The site on this squalene/phytoene synthase family protein from Fructilactobacillus sanfranciscensis posed a mixed chemical problem. Its largely helical surface carried aromatic and aliphatic side chains alongside amides and carboxylates, so a binder had to cover greasy patches without leaving polar groups stranded. The binder was a 123-residue nanobody, numbered here sequentially along its chain rather than by an antibody scheme. All structures, and all verdicts on binding, were computed rather than measured.

Target sequence: MNREKMMASQLETMETSEAVIKKHSSTFYYAFSKLPRYQALSIFVVYDFLRQLDDAADNNNVEQFQLIKGIWESVKNGKPNTSLGKNLQLIFQVFQIPEKLIDEMILGQEEDLKKGGY

Starting nanobody: QVQLQESGGGLVQAGSSLRLACAATGSKEFMLLMGWYRQAPGKQRGMVAIILSGFPGHYADSVKGRFTISRDNAKNTVYLQMNSLKPEDTATYYCHADFFYLEGHRIVFDDYWGQGTQVTVSS

This is the structural model for those sequences.
């Protein structure tokens, strides 16, 4: 039974993403505090995923960038094998977020990493 | 750049209904959270109803059962059906949206407010 470990991991992720959300907009953070928990968790997963991509690119962390990119590719291919990937698959279906938006960001960040590295 | 255009406000008698609409235009952004807030003279702006893409709406206690929020993602429009209006509902109603978009190679999170539409409920 790994339910408590999964919930603890999601809580840790939520606390990190909560700081980012709070900085984004005070109105959004207020609304976030009023949402049912499962909706708040869904928002946190999206923000956490996007923050990890941006952080990896900003820090020139090629290894982490490729790991996160791989998770995203697995989501698009319908075969996620990590907790984050499985959560993203469900959330992108529910939110109907355009995959193209994420693809374009990853492509450009990947090009910047190649230039900035050399 | 996102622009929010509200419509549907007006002056009505208590017990009447109104429907507000807020359309987001000129946008290639993803509208994650949309909602309605209101501010009466001398009061702070407060949440009325919010709706996260793909989820049911969430309401302030004072409007539960009387107001219904809905959204049409194809039109990037959020609606507020206001039934059984009371004089206490008199306020300027503001549309608000939280969204994200690409700026270069970065995901940017931002928000916009509409200019507001007046709802006045007389006894």
């Amino acid at each position: 039974m790994n339910r408590e470990k999964m919930m603890a991991s999601q809580l840790e992720t939520m606390e990190t993403s909560e700081a980012v959300i709070k900085k984004h907009s005070s109105t959004f953070y207020y609304a976030f505090s009023k949402l049912p928990r499962y909706q708040a968790l869904s928002i946190f997963v999206v923000y956490d995923f996007l923050r990890q991509l941006d952080d990896a690119a900003d820090n020139n962390n090629v290894e982490q960038f490729q790991l996160i990119k791989g998770i995203w590719e697995s989501v698009k291919n319908g075969k996620p094998n990590t907790s984050l990937g499985k959560n993203l698959q469900l959330i992108f279906q529910v939110f109907q977020i355009p995959e193209k938006l994420i693809d374009e960001m990853i492509l450009g960040q990947e090009e910047d990493l190649k230039k900035g590295g050399y | 750049q996102v622009q929010l255009q509200e419509s549907g406000g007006g002056l009505v008698q208590a017990g009447s209904s109104l429907r507000l609409a807020c359309a987001a235009t000129g946008s290639k952004e993803f509208m994650l959270l949309m909602g309605w807030y209101r501010q009466a003279p001398g009061k702070q702006r407060g949440m009325v109803a919010i709706i996260l893409s793909g989820f049911p709406g969430h309401y302030a206690d004072s409007v539960k059962g009387r107001f219904t929020i809905s959204r049409d993602n194809a039109k990037n429009t959020v609606y507020l059906q206001m039934n059984s209006l009371k004089p206490e509902d008199t306020a300027t109603y503001y549309c608000h949206a939280d969204f994200f978009y690409l700026e270069g190679h970065r995901i940017v999170f931002d928000d916009y407010w509409g200019q507001g539409t007046q709802v006045t409920v007389s006894s």

In the starting model, the nanobody's CDR1 and CDR2 lay against target residues including F28, L35, Q39 and F95, while CDR3 reached across to target M105, D54 and D58. Each round altered the current lead and was judged against it. The lead's modelled contacts varied somewhat from round to round.

## Round 1: D98I

Of the starting design and its CDR3 variant D98I, the better predicted binder was the variant. The aspartate had hydrogen-bonded to target H24 while lying against target F28. Isoleucine kept F28 and added target F32, and binder D111 also met F28, although binder F109 lost its hold on H24. Replacing a carboxylate with hydrocarbon beside aromatic rings probably outweighed the lost hydrogen bonds. D98I became the current lead.

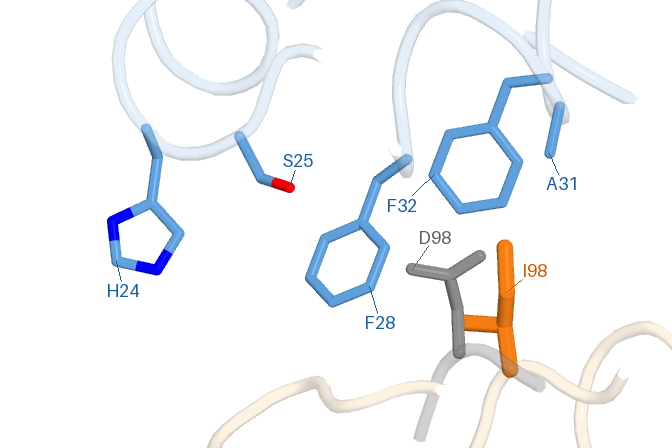
D98I, with the old side chain in gray, the new one in orange and target residues, including H24, F28 and F32, in blue. In every panel, a dashed line is a polar contact in that particular model; some don't hold up in repeat predictions, and the text doesn't count them.

## Round 2: H96M

The predicted effect of H96M, at the base of CDR3, was negative. The histidine had touched target T27 in the starting model, but in this comparison neither it nor methionine made a persistent contact. The interface therefore offered no explanation, and histidine stayed.

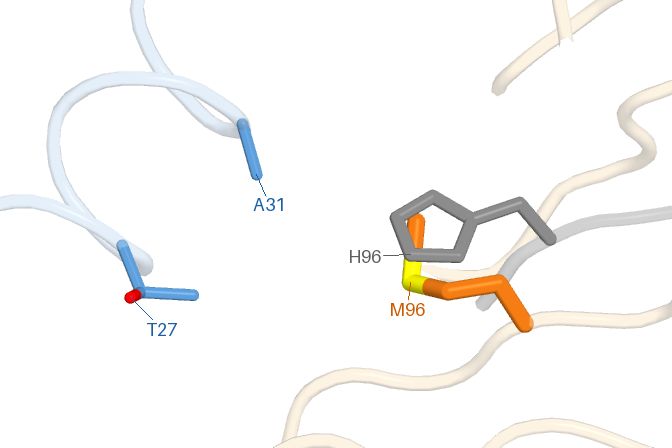
H96M, shown with target T27 and A31.

## Round 3: F55Y

With F55Y introduced in CDR2, the computed affinity held steady. Phenylalanine had rested against target Q39, V94 and F95. Tyrosine kept those partners, reached target Y38 and hydrogen-bonded to target S42. A hydroxyl gives up water to make such a bond, which may be why it brought no net gain. The lead was unchanged.

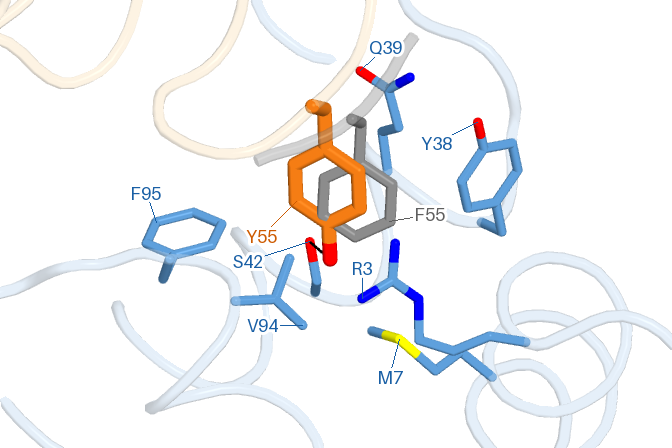
F55Y among target Y38, Q39, S42, V94 and F95.

## Round 4: L32Q

After L32Q in CDR1, the nanobody was predicted to hold the target more loosely than the current lead did. Leucine had nestled against target I43 and F95, whereas glutamine found no lasting partner. Binder F30 and F100 shifted their contacts, and binder L52 lost target F95. An amide seemed a poor substitute on this nonpolar patch, and leucine was retained.

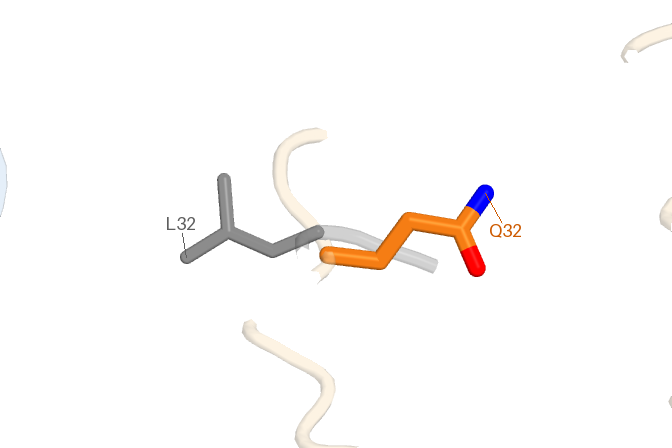
L32Q, with the earlier binder superposed on the new pose and no target residue near enough to draw.

## Round 5: I98L

Between the current lead and its I98L variant, the prediction favored the lead. Both isomers touched target F28 and F32, but with leucine, binder F30 lost target Q96 and binder L52 lost target L35. Isoleucine branches closer to the backbone and may have fitted the rings or supported CDR3 better, though the local contacts did not distinguish them. I98 stayed.

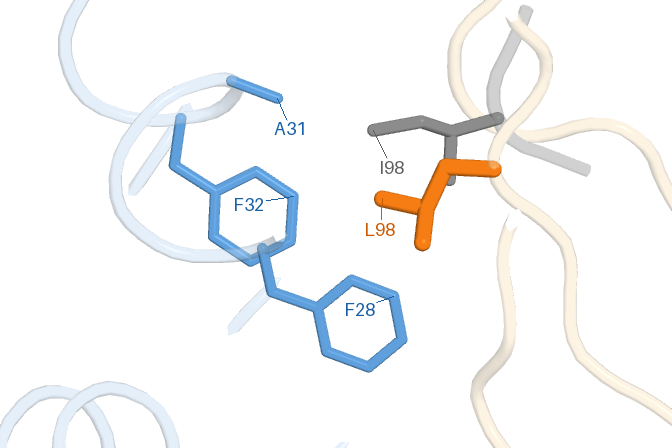
I98L beside target F28, A31 and F32.

## Round 6: F100W

The modelled effect of F100W in CDR3 was neutral. Phenylalanine had touched target I97, and the larger indole extended to target V46 and P98 as well. Meanwhile binder F30 lost I97, and binder S53 lost its hydrogen bond to the backbone of target F95. The extra bulk appeared to trade contacts with its neighbors, and it was not adopted.

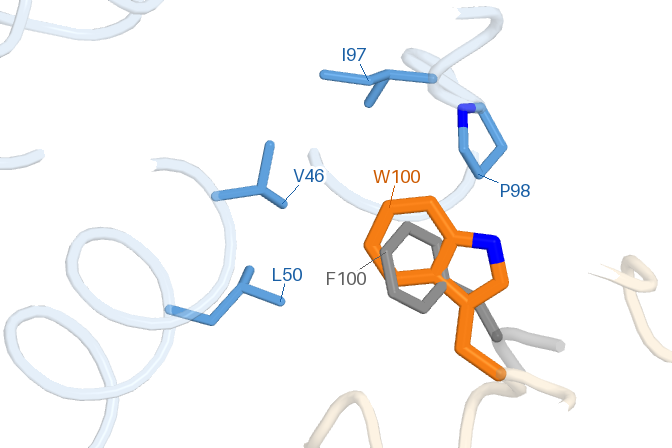
F100W with target V46, L50, I97 and P98.

## Round 7: L52N

With L52N introduced in CDR2, predicted affinity fell. Leucine had sat among target L35, Q39, I43 and F95. Asparagine hydrogen-bonded to Q39 and still touched F95, but gave up L35 and I43, and binder L32 lost F95. The polar bond apparently could not repay the loss of hydrophobic burial, so leucine remained.

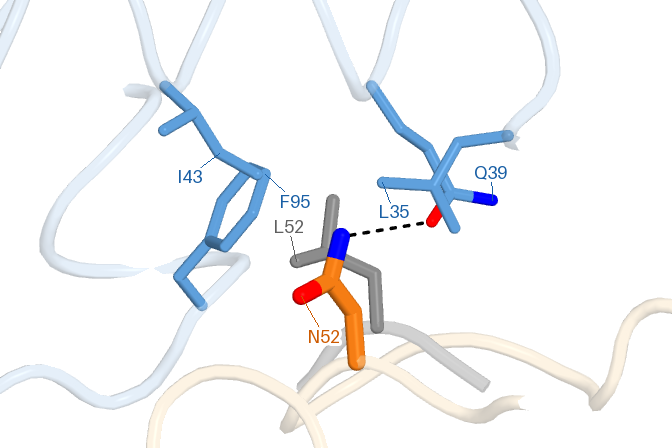
L52N among target L35, Q39, I43 and F95.

## Round 8: S53N

After S53N in CDR2, the nanobody was expected to bind about as tightly as the current lead. Serine and asparagine each hydrogen-bonded to the backbone of target F95. Either small polar side chain seemed able to do that job, and serine was kept.

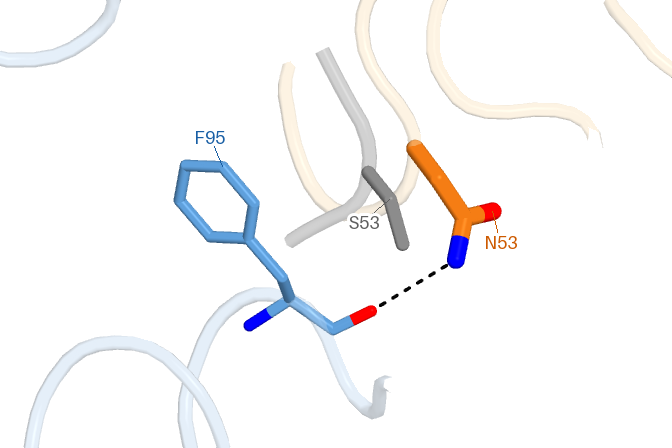
S53N next to target F95.

## Round 9: F100L

Set against the current lead, the F100L variant was the better predicted binder. Leucine touched target I97 just as phenylalanine had, so the contacts did not explain the gain. Since tryptophan had brought no benefit, a compact aliphatic side chain may simply have been easier to accommodate here than a ring. F100L joined D98I in the lead.

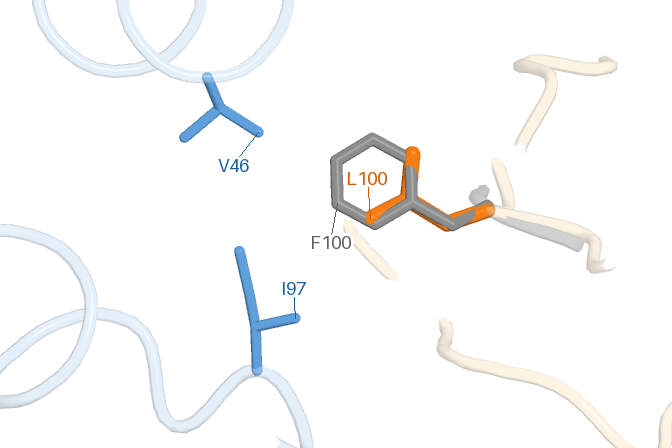
F100L with target V46 and I97.

## Round 10: F55Q

The computed effect of F55Q on binding was positive. In this comparison the phenylalanine spread over target M7, Y38, Q39, V94 and F95. Glutamine touched only Q39 and F95, adding a hydrogen bond to Q39. Binder L32 moved from target F95 to I43, and binder L100 lost target I97. A slimmer, flexible side chain may have suited this partly polar spot, with the hydrogen bond's share uncertain. F55Q was carried forward.

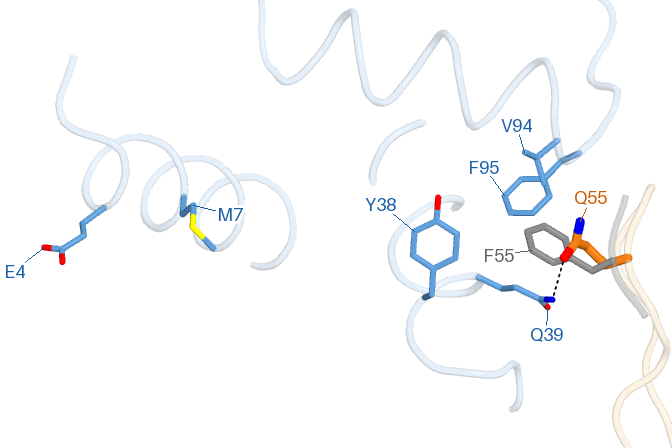
F55Q with target M7, Y38, Q39, V94 and F95.

## Round 11: L52F+L102G

With L52F in CDR2 and L102G in CDR3 introduced together, predicted affinity fell sharply. Phenylalanine kept target Q39, I43 and F95 but lost L35. Glycine gave up the contacts that binder L102 had made with target E104 and M105. Binder L32 and L33 also lost target F32, and binder I50 lost target K34, although binder F109 gained target I43 and V46. Crowding at position 52, or a stripped and more flexible CDR3, could each have contributed. The two could not be separated, and neither was kept.

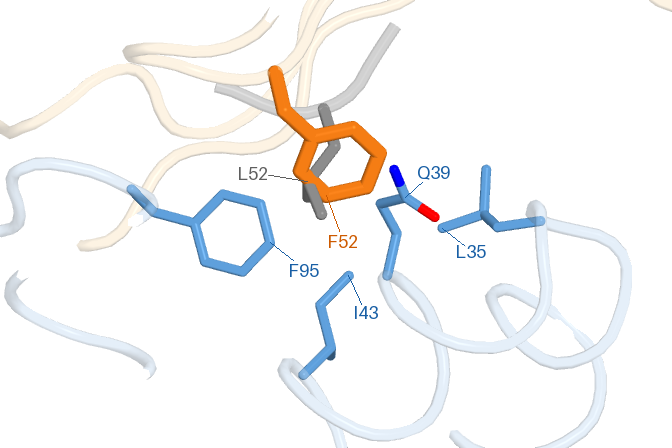
L52F among target L35, Q39, I43 and F95.

## Round 12: L52R

After L52R, the modelled grip on the target was looser than the current lead's. Arginine formed a salt bridge with target E4 and touched target V94 and F95, but abandoned leucine's contacts with L35, Q39 and I43. The pose shifted, taking binder L32 and L33 off target F32 and toward F95 and Q39, respectively. As with asparagine, a polar interaction seemed inadequate compensation for leaving the hydrophobic cluster. L52 stayed.

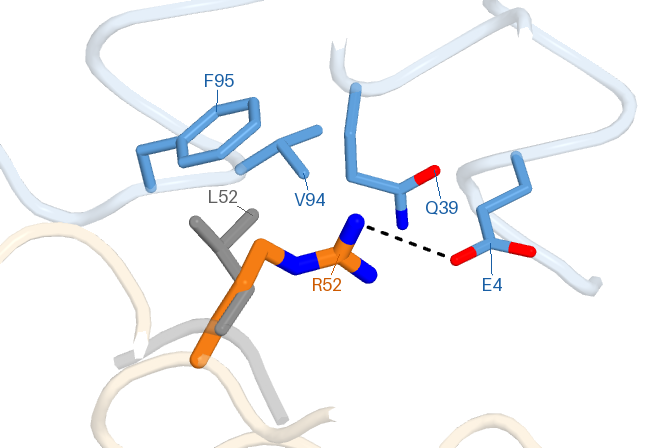
L52R with target E4, Q39, V94 and F95, the earlier binder superposed on the new pose.

## Round 13: L32I+Q55M

Of the current lead and the L32I+Q55M variant, neither was predicted to be the better binder. Isoleucine preserved contact with target F32 and I43 and added I97. Methionine lay against target Q39 and F95, without glutamine's hydrogen bond. Elsewhere, binder L33 gained target L35, binder F109 lost target L50, and binder R106 came close to the like-charged target R51. The result suggested that the hydrogen bond at position 55 was dispensable, although opposing effects could have cancelled. The lead stood.

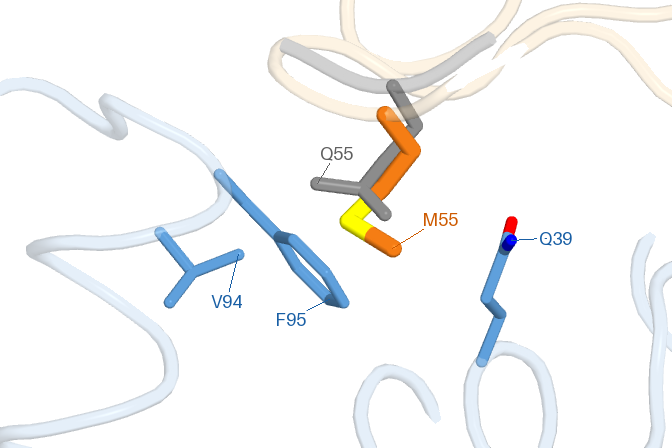
Q55M with target Q39, V94 and F95.

## Round 14: I107Y

The predicted effect of I107Y in CDR3 was negative. Isoleucine had fitted among target L50, L101, I102 and M105. Tyrosine retained only L101 and hydrogen-bonded to target E104, while binder F109 lost L50 and binder F30 exchanged target Q96 for L101. The ring was probably too large for this aliphatic niche, and the mutation was dropped.

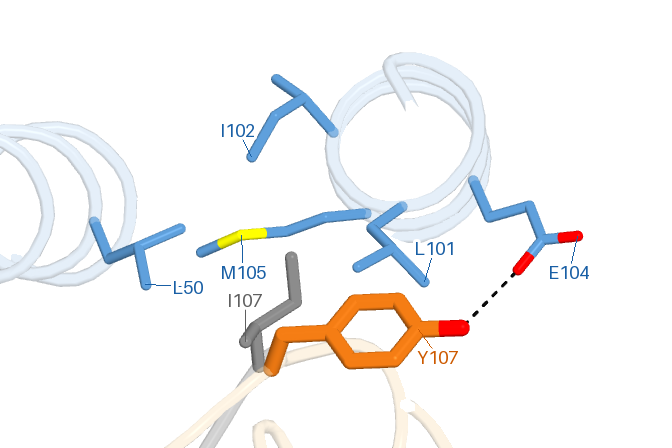
I107Y with target L50, L101, I102, E104 and M105.

## Round 15: I107V+D111E

With I107V+D111E introduced in CDR3, computed affinity rose. Valine kept target L50, L101 and M105, giving up only I102. Glutamate lay against target F28 as aspartate had, and binder F109 gained target I43. A smaller branched residue may have let the loop settle, or the longer acid may have sat more comfortably by the ring. Neither was tested alone, so the credit belonged to the pair, and both entered the lead.

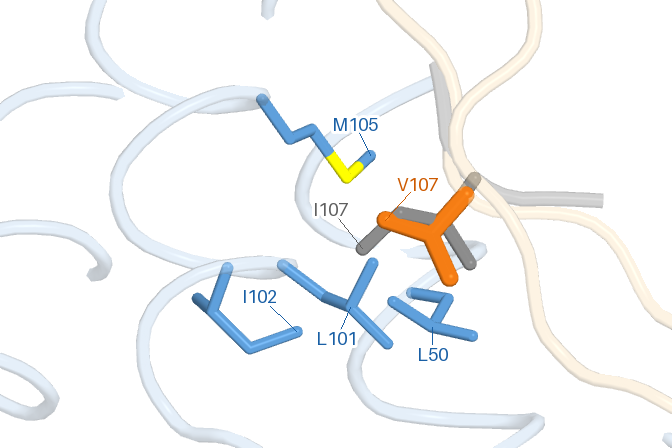
I107V with target L50, L101, I102 and M105.

## Round 16: E29D

After E29D in CDR1, the nanobody was predicted to hold on about as tightly as the current lead. Neither acid made a stable contact with the target, so shortening the side chain while preserving its charge plausibly changed little. Glutamate was retained.

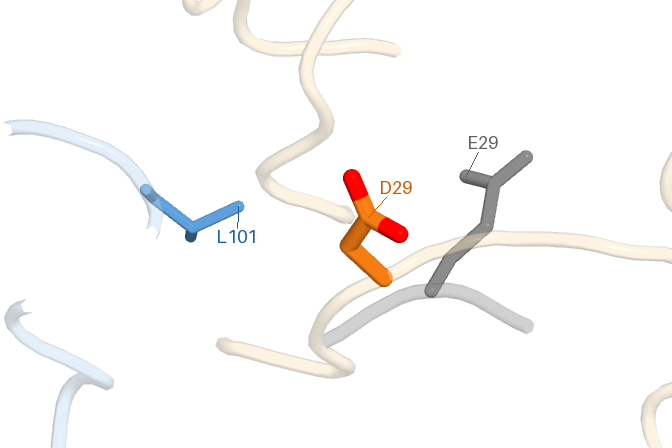
E29D, shown with target L101.

## The resulting design

The best design was the lead from round 15, carrying F55Q+D98I+F100L+I107V+D111E. It was predicted to bind far better than the starting nanobody, and its interface was modelled with confidence.

Final nanobody: QVQLQESGGGLVQAGSSLRLACAATGSKEFMLLMGWYRQAPGKQRGMVAIILSGQPGHYADSVKGRFTISRDNAKNTVYLQMNSLKPEDTATYYCHAIFLYLEGHRVVFDEYWGQGTQVTVSS

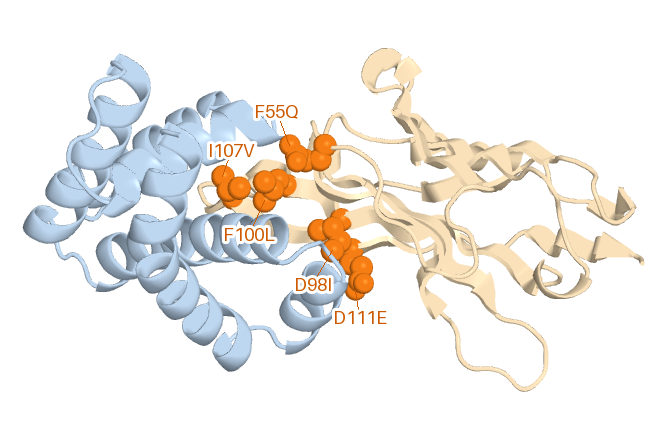
The whole final complex, with the target in pale blue, the binder in pale orange and the side chains that differ from the start as orange spheres.

## What this target wanted

The predictions favored well-fitted aliphatic side chains at the heart of the interface. Binder position 98 did best with isoleucine against target F28 and F32, ahead of both aspartate and leucine. Position 52 favored leucine among target L35, I43 and F95, and position 32 a nonpolar residue near target I43. Position 107 suited a compact branched side chain against target L50, L101 and M105, with valine favored in company with E111. Leucine also beat phenylalanine at position 100, despite having no persistent target contact in the final model.

Around that core, the predictions favored glutamine over phenylalanine at binder position 55 and accepted serine or asparagine at 53 for bonding to the backbone of target F95. The final model also had binder F30 against target Q96, I97 and P98, L102 against target E104 and M105, and F109 against target F28, F32, I43 and Y47. Binder H105 hydrogen-bonded to target D112, and R106 formed salt bridges with target D54 and D58. None of these five positions was varied alone.

The predictions argued against polar or charged substitutes at binder positions 32 and 52, tyrosine at 107, methionine at 96 and the L52F+L102G pair. Above all, they disfavored gaining a hydrogen bond or salt bridge at the expense of snug hydrophobic contact.